# Reworking a Nanobody Against a HEAT Repeat Protein

The target is a HEAT repeat domain-containing protein from Pantoea.

Target sequence: MGSVEDTNENALELIGSITRQILLNSPKVSKEDLINALNKLSRDTDDWYVKAACLRALQMLKNRLH

Starting nanobody, numbered, like the target, by simple count along the chain: QVQLQESGGGLVQAGGSLRLSCAASGTTLGNKRVGWYRQAPGKEREFVATIASFNVKVYADSVKGRFTISRDNAKNTVYLQMNSLKPEDTAVYYCAVAVGRRPRSGDDYDYWGQGTQVTVSS

A model of the two together, with the target as the first chain:
Amino acid sequence: MGSVEDTNENALELIGSITRQILLNSPKVSKEDLINALNKLSRDTDDWYVKAACLRALQMLKNRLH
Amino acid sequence: QVQLQESGGGLVQAGGSLRLSCAASGTTLGNKRVGWYRQAPGKEREFVATIASFNVKVYADSVKGRFTISRDNAKNTVYLQMNSLKPEDTAVYYCAVAVGRRPRSGDDYDYWGQGTQVTVSS
Repeated sequence: MGSVEDTNENALELIGSITRQILLNSPKVSKEDLINALNKLSRDTDDWYVKAACLRALQMLKNRLH
Repeated sequence: QVQLQESGGGLVQAGGSLRLSCAASGTTLGNKRVGWYRQAPGKEREFVATIASFNVKVYADSVKGRFTISRDNAKNTVYLQMNSLKPEDTAVYYCAVAVGRRPRSGDDYDYWGQGTQVTVSS
């Protein structure tokens, strides 16, 4: 089963992946662009691992991990 | 008809490396969840690693740091790179894919391969 370390690593990877996607169509990426994309993915995905990574990535962007 | 074929197994000395391949036909692996499992004689099937959409990856604690899962969508293939192999890694390795959007469980896969034998000698 996955671990907290896996979720953190996946969250960072996901932020990077979404950033790259946005830059393909825009010269800049804002924090709000990332949050909006992650919220949409979290709602749309049926995959538990992807949802967990989205939620952790949102925590990283909105609030610092404690 | 969806079929998965594992390859790349064999006999290797402890400390060695192997790369397993899981090639698919009848579906594209794309963003689908693909997992690797293994089963040694007399033991229950054991989770090894999974790759999901957006390159989200999960590993069993026993293989973390030694095994790496990846995918090559151009070849419709998922790989398991196995480094620093130990005798306890000896097993038949199976790949599996979830093709529908229904399953939410980590172990709920629709199709399984026939397996490839990995034997690690001391």

Every structure and every effect on binding described here was computed; none was measured in a laboratory.

## 1. R104->Y

The starting nanobody is our first reference. The edit is R104->Y, in CDR3. In the reference, the binder's R104 packs against the target's D46, an acidic loop residue.

Evaluated in silico, R104->Y gives a binder predicted to bind about as strongly as the reference, which stays unchanged. Y104 makes no lasting contact with the target. The arginine's contact with D46 therefore probably contributes little in this background, even though the charges are opposite.

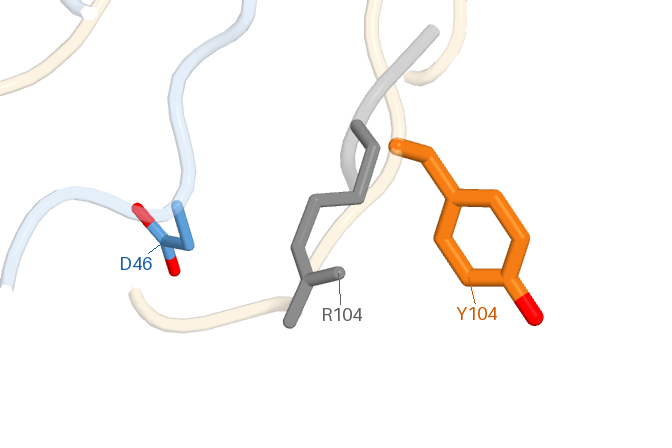
Close-up of R104->Y near target residue D46, with the old side chain in gray, the new one in orange and the target's residues in blue. Throughout, dashed lines are the polar contacts of just the one model drawn; the text counts only contacts that most of the models share.

## 2. N55->Q, V58->I and R104->E

Three edits go into the starting design together. In CDR2, N55 only grazes the target's N10 and E13, while V58 packs on G2 and Y49. In CDR3, R104 packs on D46.

What N55->Q, V58->I and R104->E do to binding, taken together, is weaken it, according to the prediction. The reference stays. The model gives no reliable placement for this variant, so its new contacts can't be read. R104->E does set a negative charge near the acidic D46, a plausible source of repulsion, but nothing here separates the three edits.

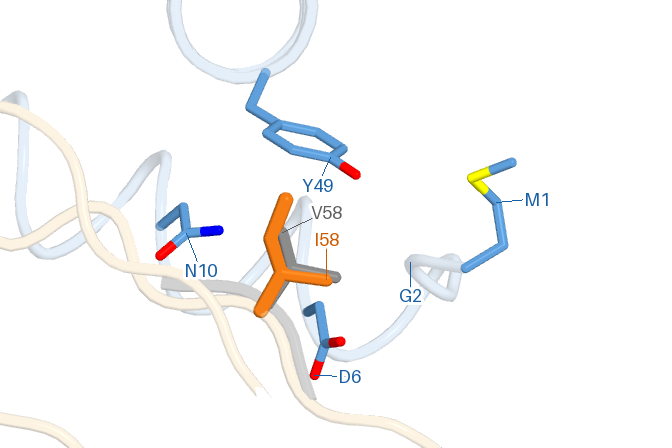
Close-up of V58->I, with the variant laid onto the earlier design's pose, near target residues M1, G2, D6, N10 and Y49.

## 3. V56->E

The starting design now takes a single edit, V56->E, in CDR2. V56 packs against the target's N10, Y49 and V50, a surface that is partly greasy and partly polar.

Variant V56->E on the binder: affinity is predicted to be decreased relative to the reference, which is kept. Again the modelled pose is too uncertain to list contacts. A likely reason is that glutamate brings a charge to a spot where the valine was resting partly on nonpolar surface.

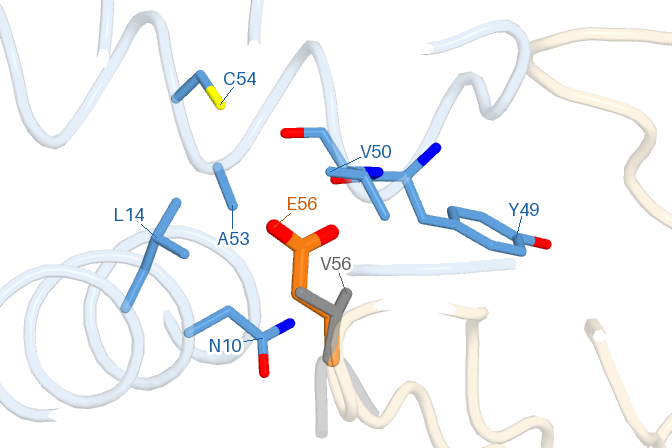
Close-up of V56->E, with the variant laid onto the earlier design's pose, near target residues N10, L14, Y49, V50, A53 and C54.

## 4. R33->H

This edit, also to the starting design, is R33->H in CDR1. R33 does two jobs: it forms a salt bridge with the target's D47 and packs on the aromatic ring of Y49.

What is modeled here is R33->H, and it appears to impair binding to the target. The reference stands. No dependable pose comes with the prediction, so the fate of both contacts is unknown. Histidine is smaller than arginine and mostly uncharged at neutral pH, so a weaker pairing with D47 is a reasonable inference.

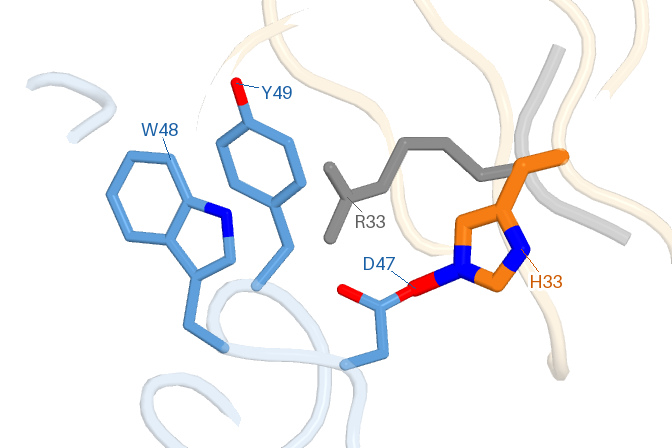
Close-up of R33->H near target residues D47, W48 and Y49.

## 5. N55->D, P103->Y and R104->K

Three edits again enter the starting design at once. N55, in CDR2, grazes the target's N10 and E13. In CDR3, P103 lightly touches D46, and R104 packs on it.

Evaluated together, N55->D, P103->Y and R104->K give a binder predicted to bind more weakly than the reference, which remains in place. The new contacts can't be trusted. R104->K preserves the positive charge, whereas N55->D adds a negative one near the target's E13. That could hurt, but the combination doesn't show which edit is responsible.

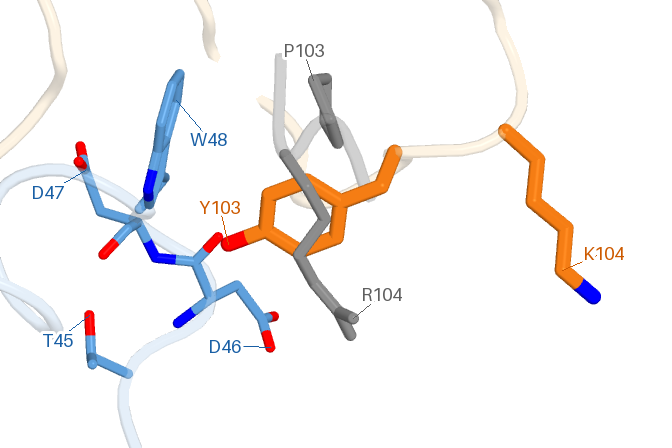
Close-up of P103->Y and R104->K, with the variant laid onto the earlier design's pose, near target residues T45, D46, D47 and W48.

## 6. F54->Y, V56->L and V58->A

Three CDR2 edits are made together in the starting design. F54 packs on the target's L14 and L41; V56 on N10, Y49 and V50; V58 on G2 and Y49.

What F54->Y, V56->L and V58->A do to binding, as a set, is strengthen it, and by a large predicted margin. This triple variant becomes the new reference.

Y54 keeps L14 and L41 and adds V50. L56 holds N10 and V50 but exchanges Y49 for E13. A58 keeps Y49 and trades G2 for D6. The new side chains may simply fit this surface better in size, but the credit belongs to the set, not to any one edit.

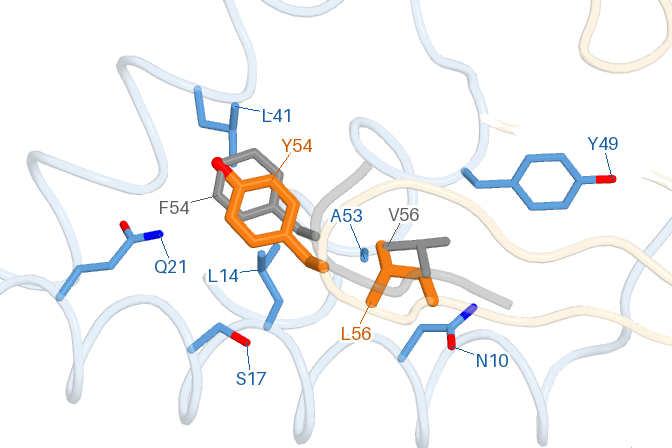
Close-up of V56->L and F54->Y near target residues N10, L14, S17, Q21, L41, Y49 and A53.

## 7. T50->S

Working from the triple variant, the edit is T50->S, in CDR2. T50 packs on the target's Y49.

Variant T50->S on the binder: affinity is predicted to be decreased relative to the reference, which is retained. S50 forms a hydrogen bond to Y49 in place of the packing. Serine lacks threonine's methyl group, so the lost nonpolar contact probably matters more than the hydrogen bond gained.

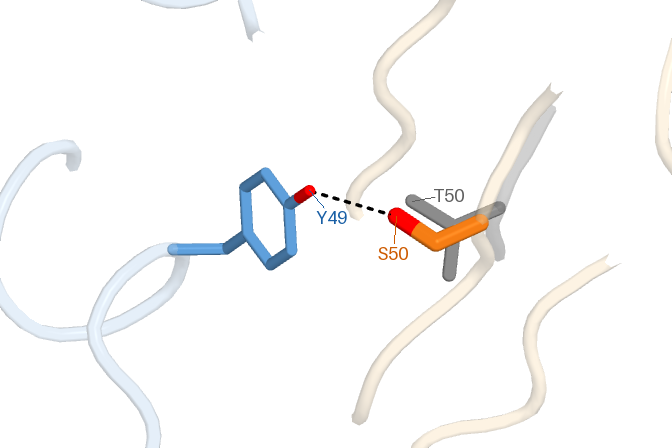
Close-up of T50->S near target residue Y49.

## 8. Y54->H

The reference is unchanged, and the edit is Y54->H. Y54 packs on the target's L14, L41 and V50.

What is modeled in this case is Y54->H, and it appears to impair binding. The reference keeps its tyrosine. H54 still packs on L14 and L41 but loses V50. Histidine is aromatic too, but smaller and more polar than tyrosine, which probably suits this nonpolar trio less well.

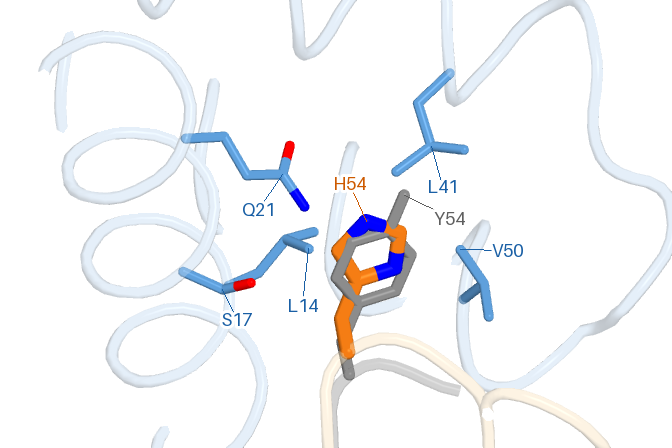
Close-up of Y54->H near target residues L14, S17, Q21, L41 and V50.

## 9. A58->H

Next, A58->H is made in the same reference. The small A58 packs on the target's D6 and Y49.

Evaluated computationally, the A58->H binder is predicted to bind more weakly than the reference, which carries on with alanine. H58 packs on G2 and Y49 and gains a hydrogen bond to N10, while the packing on D6 disappears. A contact list this full doesn't explain the loss; one possibility is that the larger side chain is poorly accommodated.

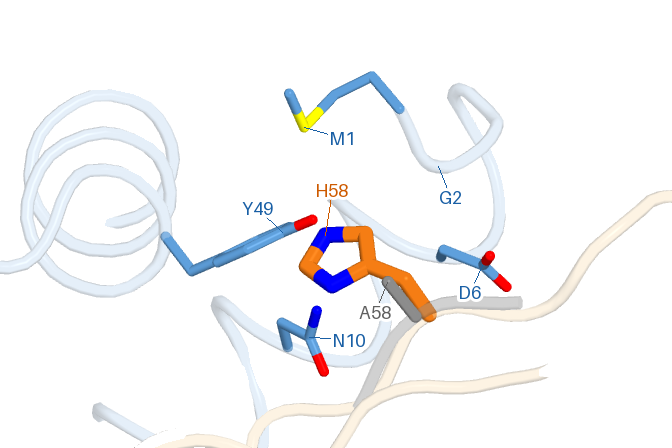
Close-up of A58->H near target residues M1, G2, D6, N10 and Y49.

## 10. Y54->Q

Position 54 returns, this time with Y54->Q. As before, the reference tyrosine packs on the target's L14, L41 and V50.

What Y54->Q does to binding, by prediction, is weaken it, so the tyrosine stays. Q54 only brushes the target's S17 and Q21. Elsewhere, the binder's A52 now packs on Y49 and its L56 on L14, yet these gains don't rescue the variant. Glutamine is polar and has no ring, so it is a likely mismatch for a nonpolar patch.

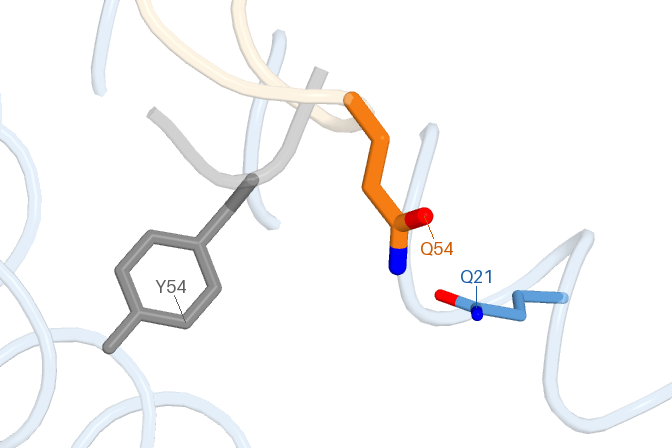
Close-up of Y54->Q, with the old binder laid onto the new pose, near target residue Q21.

## 11. A58->P

Position 58 is edited again, with A58->P. In the reference, A58 packs on the target's D6 and Y49.

Variant A58->P on the binder: affinity is predicted to be greatly decreased relative to the reference, which is kept. No reliable pose supports a contact-by-contact account. Proline, like histidine, is larger than alanine, so limited room here is a possible reading, not a demonstrated one.

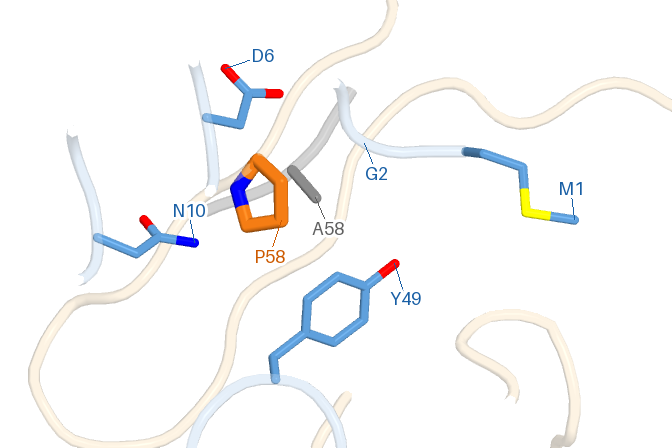
Close-up of A58->P near target residues M1, G2, D6, N10 and Y49.

## 12. D107->F

The edit moves to CDR3: D107->F, still in the triple variant. D107 makes only a slight contact with the target's M1.

What is modeled is D107->F, and it appears to impair binding to the target. The reference keeps D107. F107 finds no stable contact, despite its large aromatic ring. Losing so faint a touch hardly accounts for the result, and the contacts offer no better explanation.

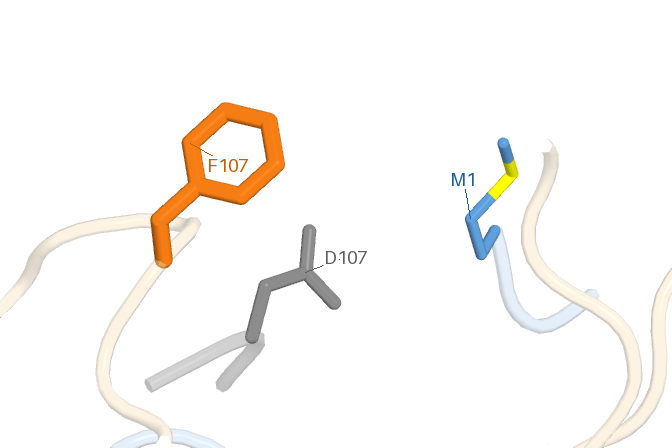
Close-up of D107->F near target residue M1.

## 13. G106->P

One residue earlier, the edit is G106->P. G106 barely meets the target's Y49.

Evaluated in the model, G106->P gives a binder predicted to bind more strongly than the reference. It becomes the new reference, adding P106 to the three CDR2 edits. P106 packs on M1, W48 and Y49. Proline offers nonpolar surface that glycine lacks, which probably suits these largely nonpolar neighbors.

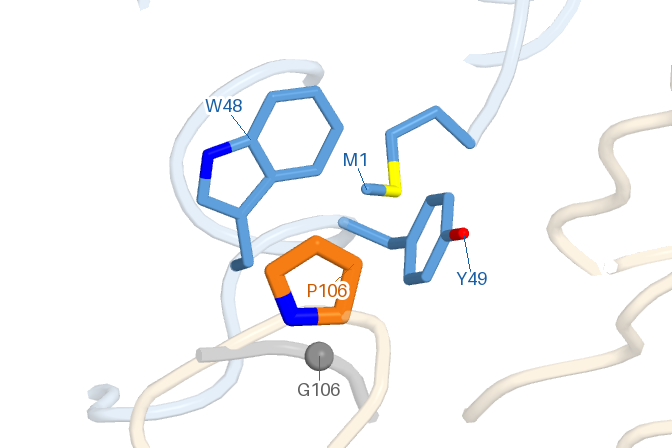
Close-up of G106->P near target residues M1, W48 and Y49.

## 14. R33->H, in the new reference

R33->H is now tried in the improved background. R33 still forms a salt bridge with the target's D47 and packs on Y49.

What R33->H does to binding here is weaken it, by a large predicted margin; the reference retains R33. H33 keeps the packing on Y49 but loses the salt bridge. The binder's S53 gains a hydrogen bond to D47 and A52 packs on Y49, while A58 loses D6 and P106 loses M1 and W48. The missing positive charge is a likely contributor, consistent with the earlier R33->H result.

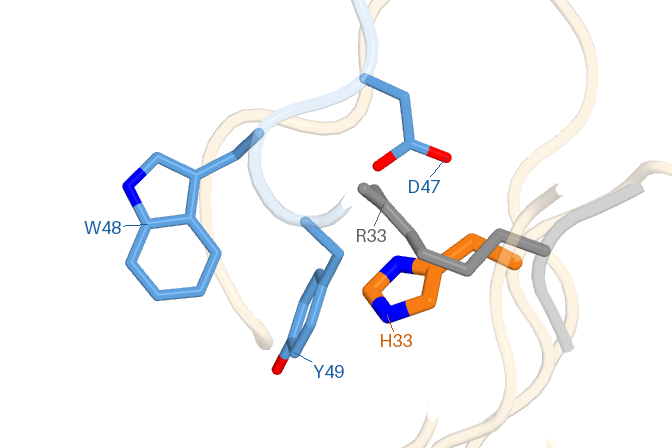
Close-up of R33->H near target residues D47, W48 and Y49.

## 15. S105->G

The edit is S105->G, in CDR3 of the same reference. S105 makes only light contact with the target's W48.

Variant S105->G on the binder: affinity is predicted to be increased relative to the reference, so this becomes the new one. G105 itself still only skims W48. The differences lie nearby: the binder's R101 forms a salt bridge with D46, and R104 forms a backbone-to-backbone hydrogen bond with the same residue. The benefit may therefore be indirect, with R101's positive charge now paired with an acid.

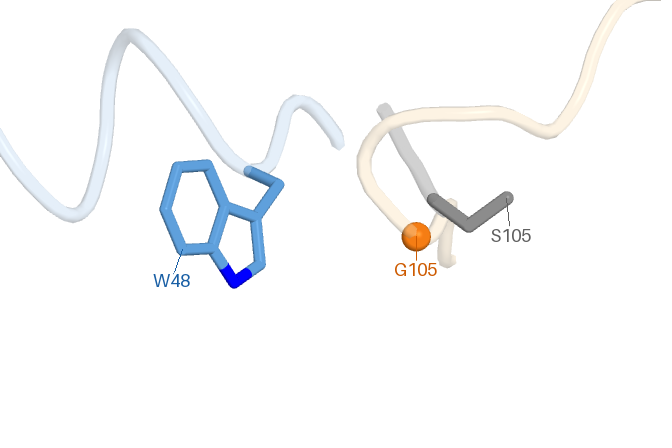
Close-up of S105->G near target residue W48.

## 16. S53->A

In the S105->G reference, the edit is S53->A, in CDR2. S53 just touches the target's V50.

What is modeled is S53->A, and it appears to leave binding to the target unaffected. The reference keeps S53. A53 touches V50 just as lightly, so the serine's hydroxyl is probably dispensable here.

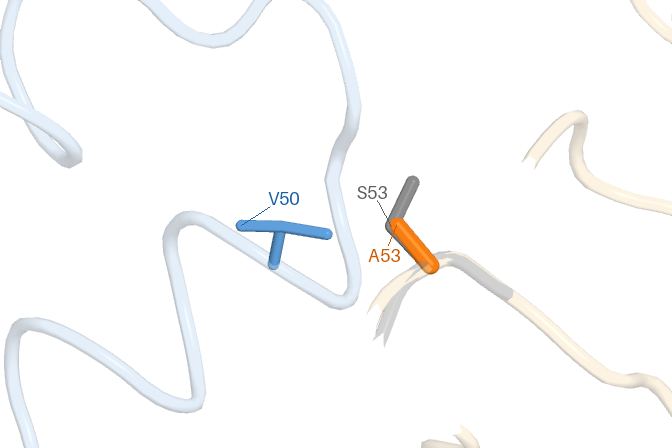
Close-up of S53->A near target residue V50.

## The best design

The best design overall is the S105->G variant, carrying F54->Y, V56->L, V58->A, G106->P and S105->G. It is predicted to bind far better than the starting nanobody.

Final nanobody sequence: QVQLQESGGGLVQAGGSLRLSCAASGTTLGNKRVGWYRQAPGKEREFVATIASYNLKAYADSVKGRFTISRDNAKNTVYLQMNSLKPEDTAVYYCAVAVGRRPRGPDDYDYWGQGTQVTVSS

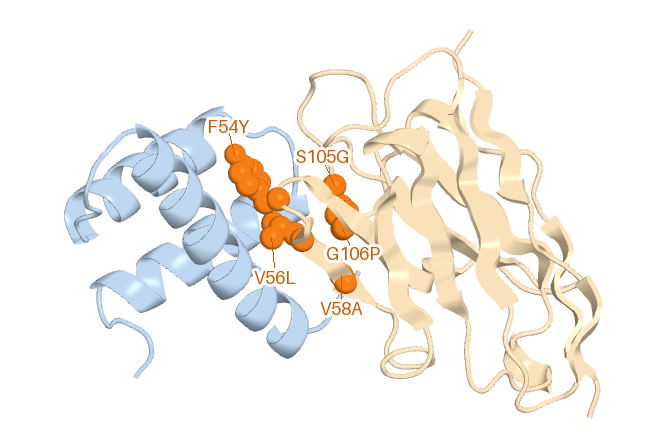
The whole final complex, with the target in pale blue, the binder in pale orange, and the side chains that differ from the start shown as orange spheres.

## What this target wants from a binder

The predictions favor a nonpolar CDR2 contact flanked by positive charge. At position 54, a large aromatic side chain suits the target's L14, L41 and V50; tyrosine outperforms histidine and glutamine. Position 56 favors a nonpolar side chain over glutamate. Leucine is in the best design, but it arrived with two other edits, so its own advantage over valine is unproven. At 58, alanine is favored over histidine and proline; its gain over valine is likewise not isolated. Threonine at 50 is preferred to serine beside Y49.

R33 deserves protection: histidine is unfavorable in both backgrounds, and D47 offers an acidic partner. In CDR3, P106 adds useful nonpolar contact with M1, W48 and Y49, while G105 accompanies new links from R101 and R104 to D46. The side chain at 104 looks replaceable by tyrosine in the starting design, but that was not retested in the final one. D107 is best left alone, though the reason is unclear.

K57 and Y59 also bond to the target's N10 and D6 through their backbones, and K64 pairs with D6; none of these was varied. Overall, avoid polar replacements at 54, a negative charge at 56, bulk in place of alanine at 58, and loss of positive charge at 33.